# A nanobody against a Tox-URI2 domain

The target is a Tox-URI2 domain-containing protein from Saprospirales, and the sequence here may be just one domain of it. The site centers on a helical stretch, flanked by strand residues and loops, including one near the C-terminus.

Target sequence: MKDHGNSNRNKKPHHLYEIRDSLDDDVFKYGISHGPVDKDGYSNRMRIQVDFLNLGVKWLRFFGRIILFDIPGRKEAKRIEREHIRKHREAHGHNPRGNIKD

Starting nanobody: QVQLVESGGGSVQAGGSLRLSCAASGSTSSIEAMGWFRQAPGKEREGVAALFTDDDDTYYANSVKGRFTVSLDNAKNTVYLQMNSLKPEDTALYYCAALLKSTGPTTFSSGKAYWGQGTQVTVSA

Backbone model:
Amino acid sequence: MKDHGNSNRNKKPHHLYEIRDSLDDDVFKYGISHGPVDKDGYSNRMRIQVDFLNLGVKWLRFFGRIILFDIPGRKEAKRIEREHIRKHREAHGHNPRGNIKD
Amino acid sequence: QVQLVESGGGSVQAGGSLRLSCAASGSTSSIEAMGWFRQAPGKEREGVAALFTDDDDTYYANSVKGRFTVSLDNAKNTVYLQMNSLKPEDTALYYCAALLKSTGPTTFSSGKAYWGQGTQVTVSA
Repeated sequence: MKDHGNSNRNKKPHHLYEIRDSLDDDVFKYGISHGPVDKDGYSNRMRIQVDFLNLGVKWLRFFGRIILFDIPGRKEAKRIEREHIRKHREAHGHNPRGNIKD
Repeated sequence: QVQLVESGGGSVQAGGSLRLSCAASGSTSSIEAMGWFRQAPGKEREGVAALFTDDDDTYYANSVKGRFTVSLDNAKNTVYLQMNSLKPEDTALYYCAALLKSTGPTTFSSGKAYWGQGTQVTVSA
């Protein structure tokens, strides 16, 4: 069995990011990732998600922003991600549009 | 070079289900993300669902959460979209798209993705 980057045993530093919808100035999705952050502030996973969203609208409607860096391991990163989703749900009555679960 | 072929579209009554398929061929080991987009007449194309091939994490537009499920069969290089509880507003041309690893800044250019021909889904009241 291979320890993948998505295992809760993954101890690499993670970052929490948000993808925002510039039309309504709201969080579309929270996410976590690990690995390098490029000079423009995007990691690979974050960038691909933003690129997929913007392919559908032909302008840079969606953009990503890292909001926490250097989170120790995936387990803690997932906990913090869930907390942000919960707080968004409490404030708006629904999860961010790109997050299916808490 | 990647080719994508969609199938499974059709007409269905509201409340019904359809399953779309997108078979990938060519340099498929280079694909890092696959997903579904849709475009209704007079509307902008919108992302519907996405899946990263390296970890099964999935992503859905709010309008389809709980009703649509994206999945990947790696052995067949095929991405599926299971569409349940269909509504008339789901009527659209559905496209499969694939992204290889991005080496440039964020973009909205459709030229960075490989696209299928599209498959029509029509949901009648």

Numbering runs sequentially along each chain, without an antibody numbering scheme. All structures and binding effects below are computed predictions, not measurements. Each trial makes its swaps in the parent sequence, the best design up to that point, and is compared with it.

## CDR loops along the helix and the C-terminal loop

Trial 1 swaps A to L at position 98 and F to S at position 108, both in CDR3. Predicted binding is on a par with the parent sequence. Binder F108 lies against target N54, K58, W59 and L60, whereas serine only grazes target R47. The new leucine brushes target F52, where the alanine had no steady contact. The swaps may offset each other, but neither is carried forward.

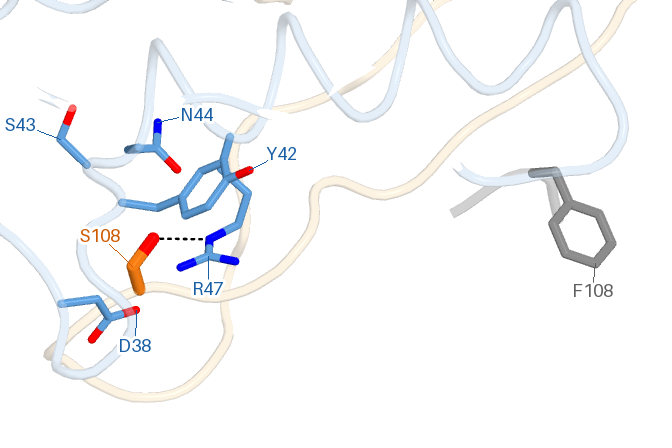
F to S at position 108 near target Y42, N44 and R47, with the old binder overlaid on the new pose (old side chain gray, new orange, target residues blue). The close-ups each come from a single predicted structure, whose polar contacts are dashed; some don't hold up in repeat predictions, and the text doesn't count them.

Trial 2 swaps D to G at position 54 and T to K at position 58, in CDR2. This variant is predicted to bind far more tightly and becomes the parent sequence. The threonine only skimmed target I100; the lysine makes a backbone-to-backbone hydrogen bond with it and a salt bridge to target D102. Position 54 goes from no steady contact to grazing target N6 and R45. The pose shifts, and binder D55 trades its salt bridge with target R45 for one with K29. Glycine may let the loop settle while lysine secures it, though their shares cannot be separated.

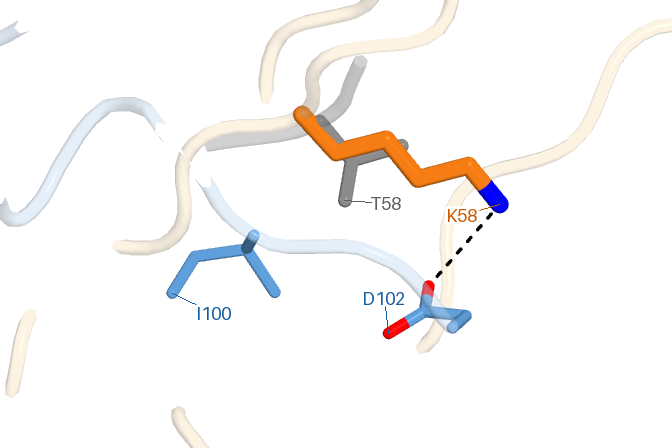
T to K at position 58 beside target I100 and D102, with the old binder overlaid on the new pose.

Trial 3 swaps D to S at position 55 and K to R at position 58. Predicted affinity goes down. Serine gives up the aspartate's salt bridge to target K29 and its hydrogen bonds to target Q49 and K101. Arginine keeps the positive charge, yet in the shifted pose it loses the links to target I100 and D102, so charge alone seems insufficient.

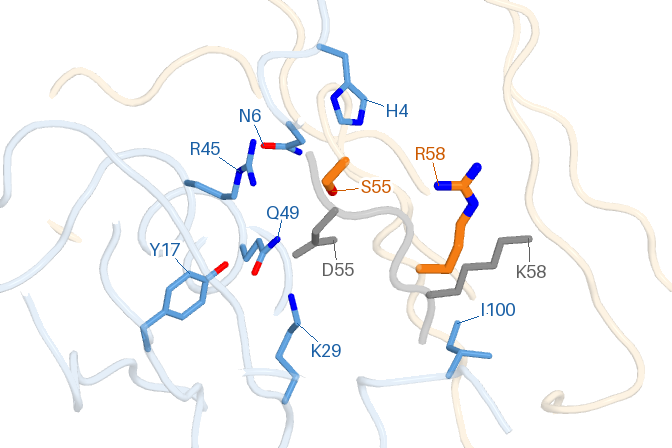
D to S at position 55 and K to R at position 58, with target K29, Q49 and I100.

Trial 4 swaps E to Y at position 32, in CDR1, and G to D at position 54. The result is a predicted loss in binding. Both residues actually gain contacts: tyrosine rests on target I48, and aspartate forms a salt bridge with target R45. But binder F52 comes away from target K29 and L53, perhaps a greater cost. This fits a preference for glycine at 54 without proving it.

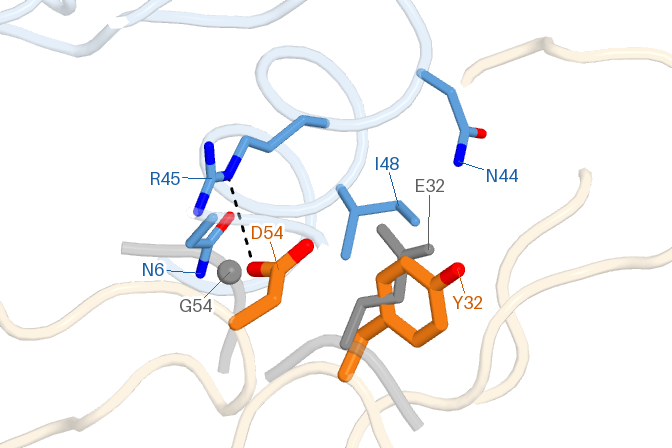
E to Y at position 32 and G to D at position 54, near target N6, R45 and I48.

## Around target F52 and the end of the helix

Trial 5 swaps A to M at position 97 and F to R at position 108. The variant is predicted to bind far more loosely, and it cannot be placed on the target with confidence. In the parent sequence, binder A97 sits against target F52, and binder F108 against target Y42, V50 and L60. Methionine may crowd the first spot, or arginine may bring charge into the largely nonpolar second.

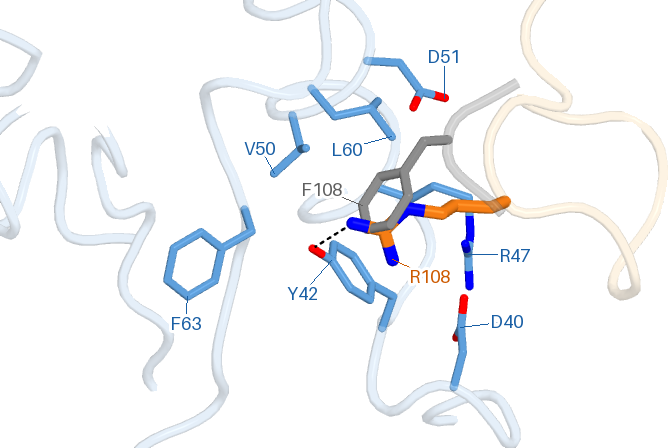
F to R at position 108, with target Y42, V50 and L60.

Trial 6 swaps Y to E at position 59, in CDR2. Predicted affinity falls sharply. The tyrosine lies against target F28, while glutamate turns to target K29 and forms a salt bridge. The pose shifts, and binder D55 loses its own bridge to that lysine. The new charge apparently competes for an existing partner while sacrificing a useful aromatic contact.

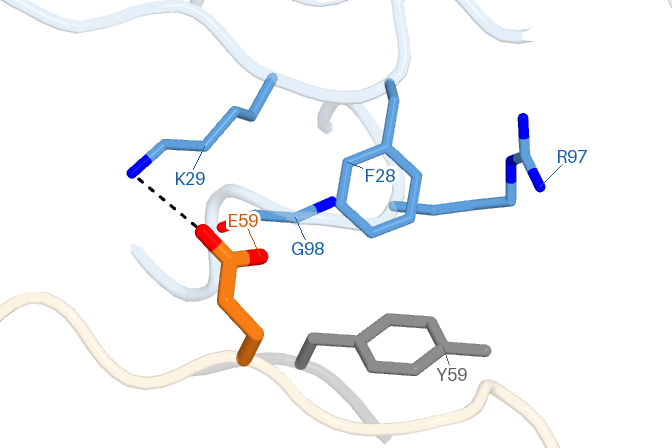
Y to E at position 59, with target F28, K29 and G98.

Trial 7 swaps A to G at position 97. Modelled binding improves, and this becomes the parent sequence. Without the methyl group, the position only grazes target F52. Elsewhere, binder G47 gains a backbone-to-backbone hydrogen bond with target G56, and binder F108 leaves target Y42 and V50. My inference is that the extra room lets the framework seat better against the helix, which also fits the methionine result.

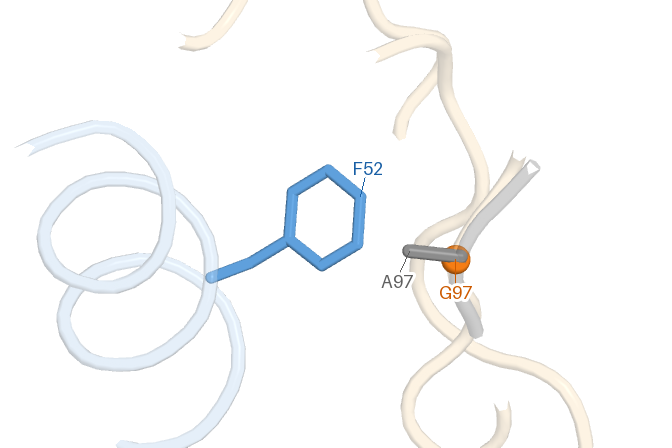
A to G at position 97, next to target F52.

Trial 8 swaps F to W at position 52, in CDR2, and K to E at position 101, in CDR3. The variant is predicted to bind more tightly, and both swaps are carried forward. Tryptophan keeps the phenylalanine's contacts with target Q49, F52 and L53, though not K29. Binder position 101 makes only glancing contact before and after. The larger ring may cover the helix better, and glutamate may suit this lysine- and arginine-rich target, but neither is tested alone.

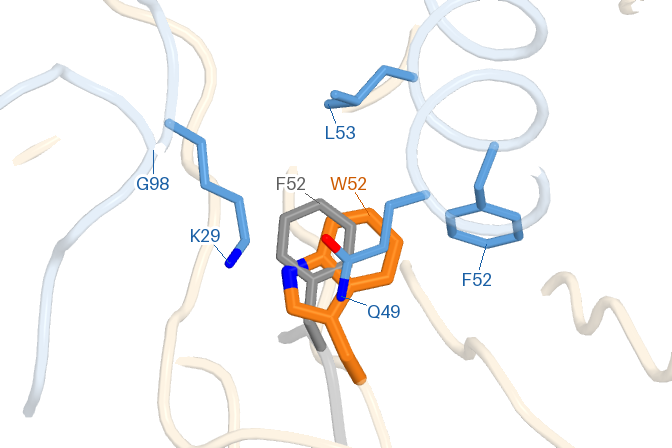
F to W at position 52, with target K29, Q49, F52 and L53.

Trial 9 swaps T to L at position 107, in CDR3. Predicted affinity drops. The threonine's backbone hydrogen bond to target D51 disappears, and leucine moves onto target N54, K58, W59 and L60. Binder F108 already occupies that patch and now loses L60, so the leucine probably just competes with its neighbor.

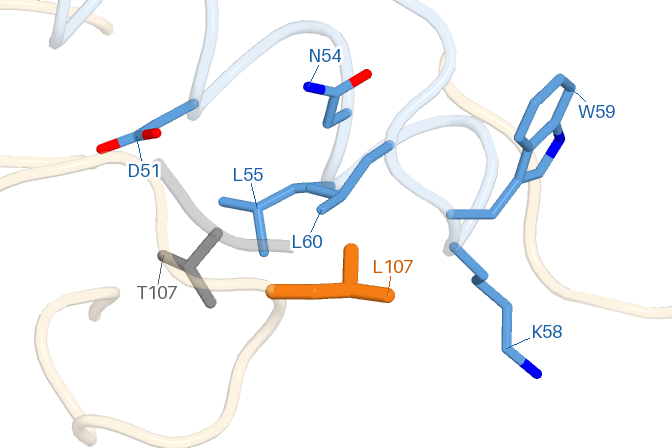
T to L at position 107, with target D51, W59 and L60.

## The CDR2 aspartates and the CDR3 contacts

Trial 10 swaps D to R at position 57 and F to W at position 108. The predicted result is a large loss, with no reliable pose. Binder D57 forms salt bridges with target K29 and K101 and a hydrogen bond with target N99, despite lying near target E81. Arginine would probably be repelled by those lysines, although the bulkier ring at 108 could also contribute.

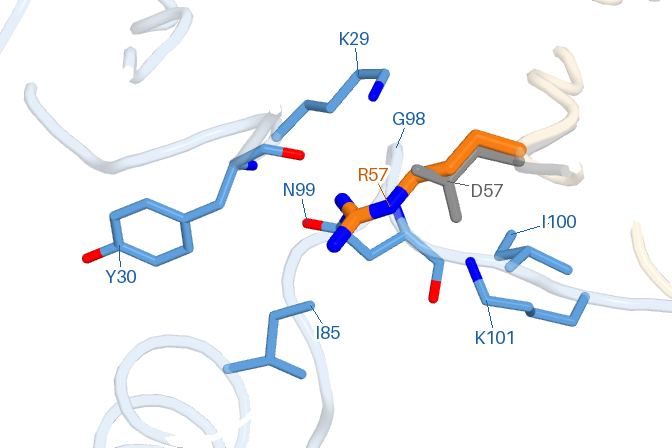
D to R at position 57 near target K29, N99 and K101, with the variant overlaid on the earlier pose.

Trial 11 swaps S to F at position 29, in CDR1, and F to Y at position 108. The variant is expected to bind about as well as the parent sequence, which is kept. Tyrosine retains the contacts with target N54, K58, W59 and L60, so its hydroxyl seems tolerated. The phenylalanine at 29 reaches target K2, where serine had no steady partner, without evident benefit.

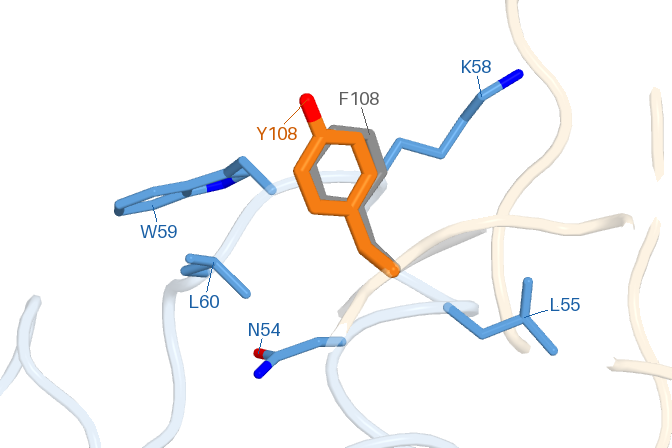
F to Y at position 108, with target N54, K58, W59 and L60.

Trial 12 swaps L to M at position 99, in CDR3. Predicted affinity stays about the same, and the leucine is retained. Methionine keeps the contacts with target I48 and F52 and adds D51, while nearby polar contacts are both gained and lost. A flexible chain of similar size apparently does the same job.

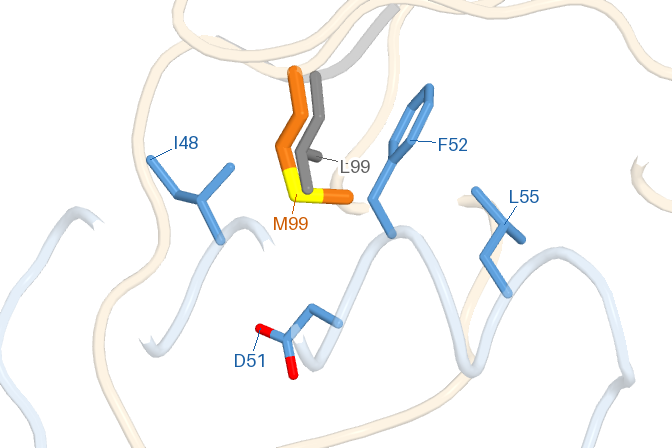
L to M at position 99, with target I48, D51 and F52.

Trial 13 swaps D to S at position 57 and A to D at position 113. Computed binding suffers badly, and the binder's placement becomes uncertain. Serine cannot replace the salt bridges to target K29 and K101, so even neutralizing position 57 may be costly. The other swap puts a charge where alanine brushed the nonpolar target L55, which could also hurt.

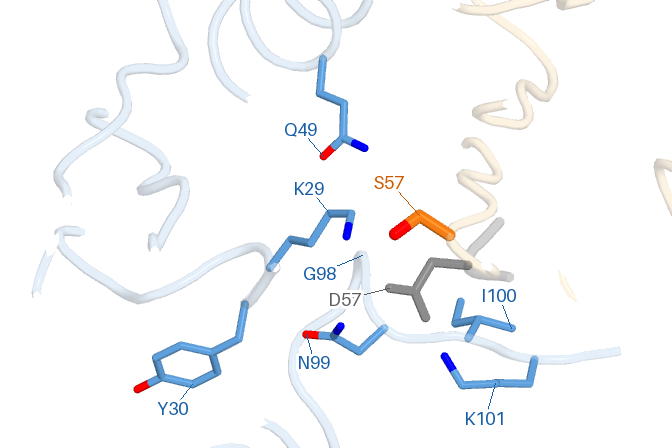
D to S at position 57 near target K29, N99 and K101, with the variant overlaid on the earlier pose.

## The rim and the middle of the site

Trial 14 swaps S to A at position 29 and T to I at position 103. The variant is predicted to bind more loosely. Alanine picks up a faint contact with target K2, and isoleucine loses the threonine's faint one with target R47. Binder R45 also comes close to the like-charged target K58, but these small changes do not clearly explain the loss.

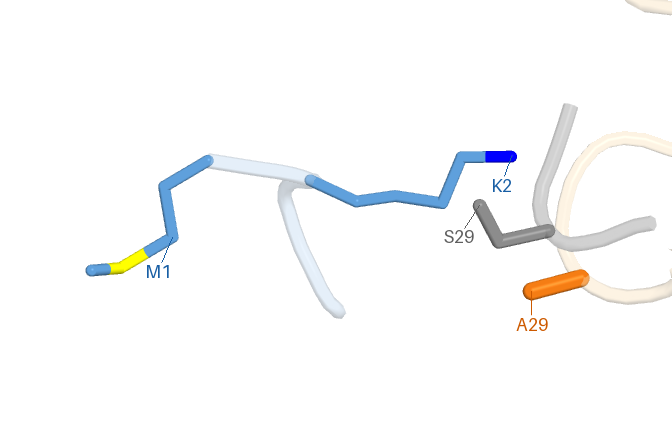
S to A at position 29, near target M1 and K2.

Trial 15 swaps D to W at position 56 and D to V at position 57. Predicted affinity falls steeply, and no dependable pose emerges. Binder D56 lay against target K101, and binder D57 bridged it and target K29. Nonpolar side chains would leave those lysines without these acidic partners. Arginine, serine and valine at 57 all accompany large losses, which implicates the aspartate, though each comes with a second swap.

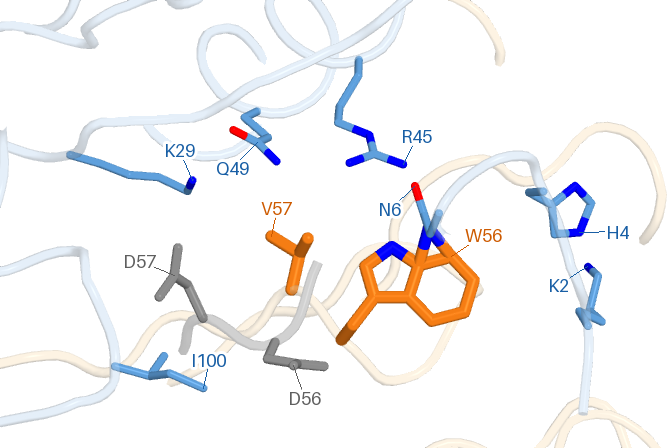
D to W at position 56 and D to V at position 57, with target K29, R45 and I100.

Trial 16 swaps G to S at position 104, in CDR3. The outcome is a loss in predicted binding. Glycine skims target D40 and R47, and serine only R47. Further along, binder T107 loses its backbone hydrogen bond to target D51, and binder F108 loses target W59. Glycine probably permits a loop shape that positions both.

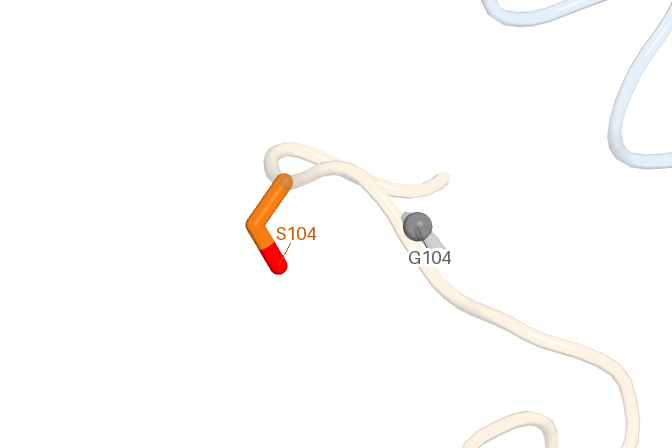
G to S at position 104, with the old binder overlaid on the new pose.

Trial 17 swaps L to F at position 99. The variant is predicted to bind far more weakly. The ring keeps target I48 and F52 and adds L55, while CDR2 loses hydrogen bonds to target R45 and Q49. Methionine loses those too without penalty, so they do not explain the drop. A rigid, bulkier ring may simply fit poorly here.

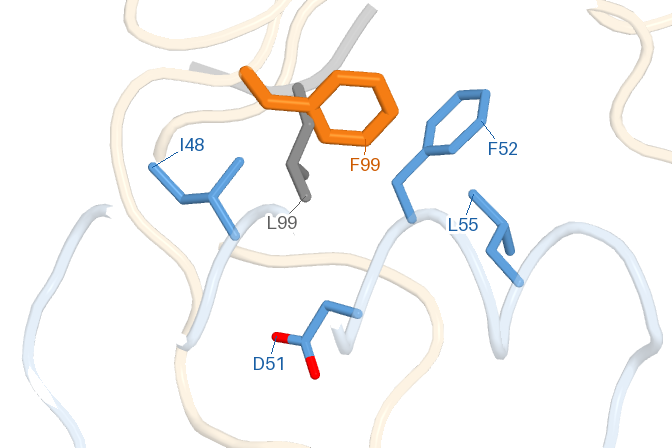
L to F at position 99, with target I48, F52 and L55.

## What the target wants

The best design is the one from trial 8, predicted to bind far better than the start, with a confidently modelled interface. It carries F to W at position 52, D to G at 54, T to K at 58, A to G at 97 and K to E at 101.

Final nanobody: QVQLVESGGGSVQAGGSLRLSCAASGSTSSIEAMGWFRQAPGKEREGVAALWTGDDDKYYANSVKGRFTVSLDNAKNTVYLQMNSLKPEDTALYYCGALLESTGPTTFSSGKAYWGQGTQVTVSA

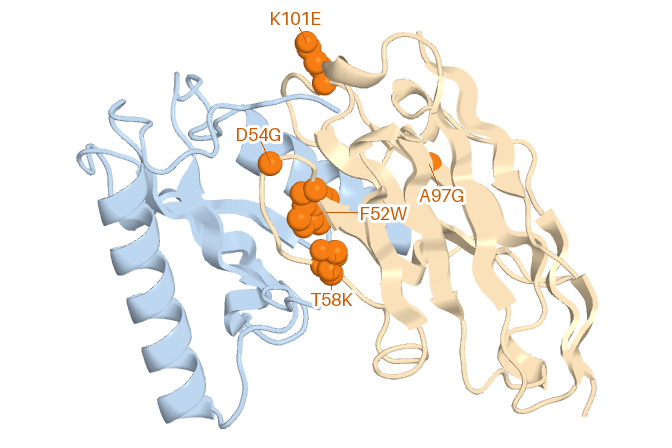
The final complex, with the target pale blue, the binder pale orange and side chains that differ from the start as orange spheres.

The predictions favor well-fitted nonpolar cover for the target's helix: binder W52 against target Q49, F52 and L53, with binder F37 and W115 meeting target L55. Binder 59 is best left aromatic beside target F28, and binder 99 suits leucine or methionine against target I48 and F52. Phenylalanine or tyrosine at 108 fits the patch around target W59, although an aromatic there is not shown to be essential.

On the polar side, they favor aspartates at binder 55 and 57 facing the target's lysines, and lysine at 58, whose backbone pairs with target I100. Glycine is preferred at 97 and 104, and probably at 54, while threonine at 107 keeps the backbone bond to target D51.

The predictions argue against stripping the CDR2 aspartates, putting glutamate at 59, or adding bulk at 97, a ring at 99 or leucine at 107. A new contact is a poor bargain here when it displaces those of its neighbors.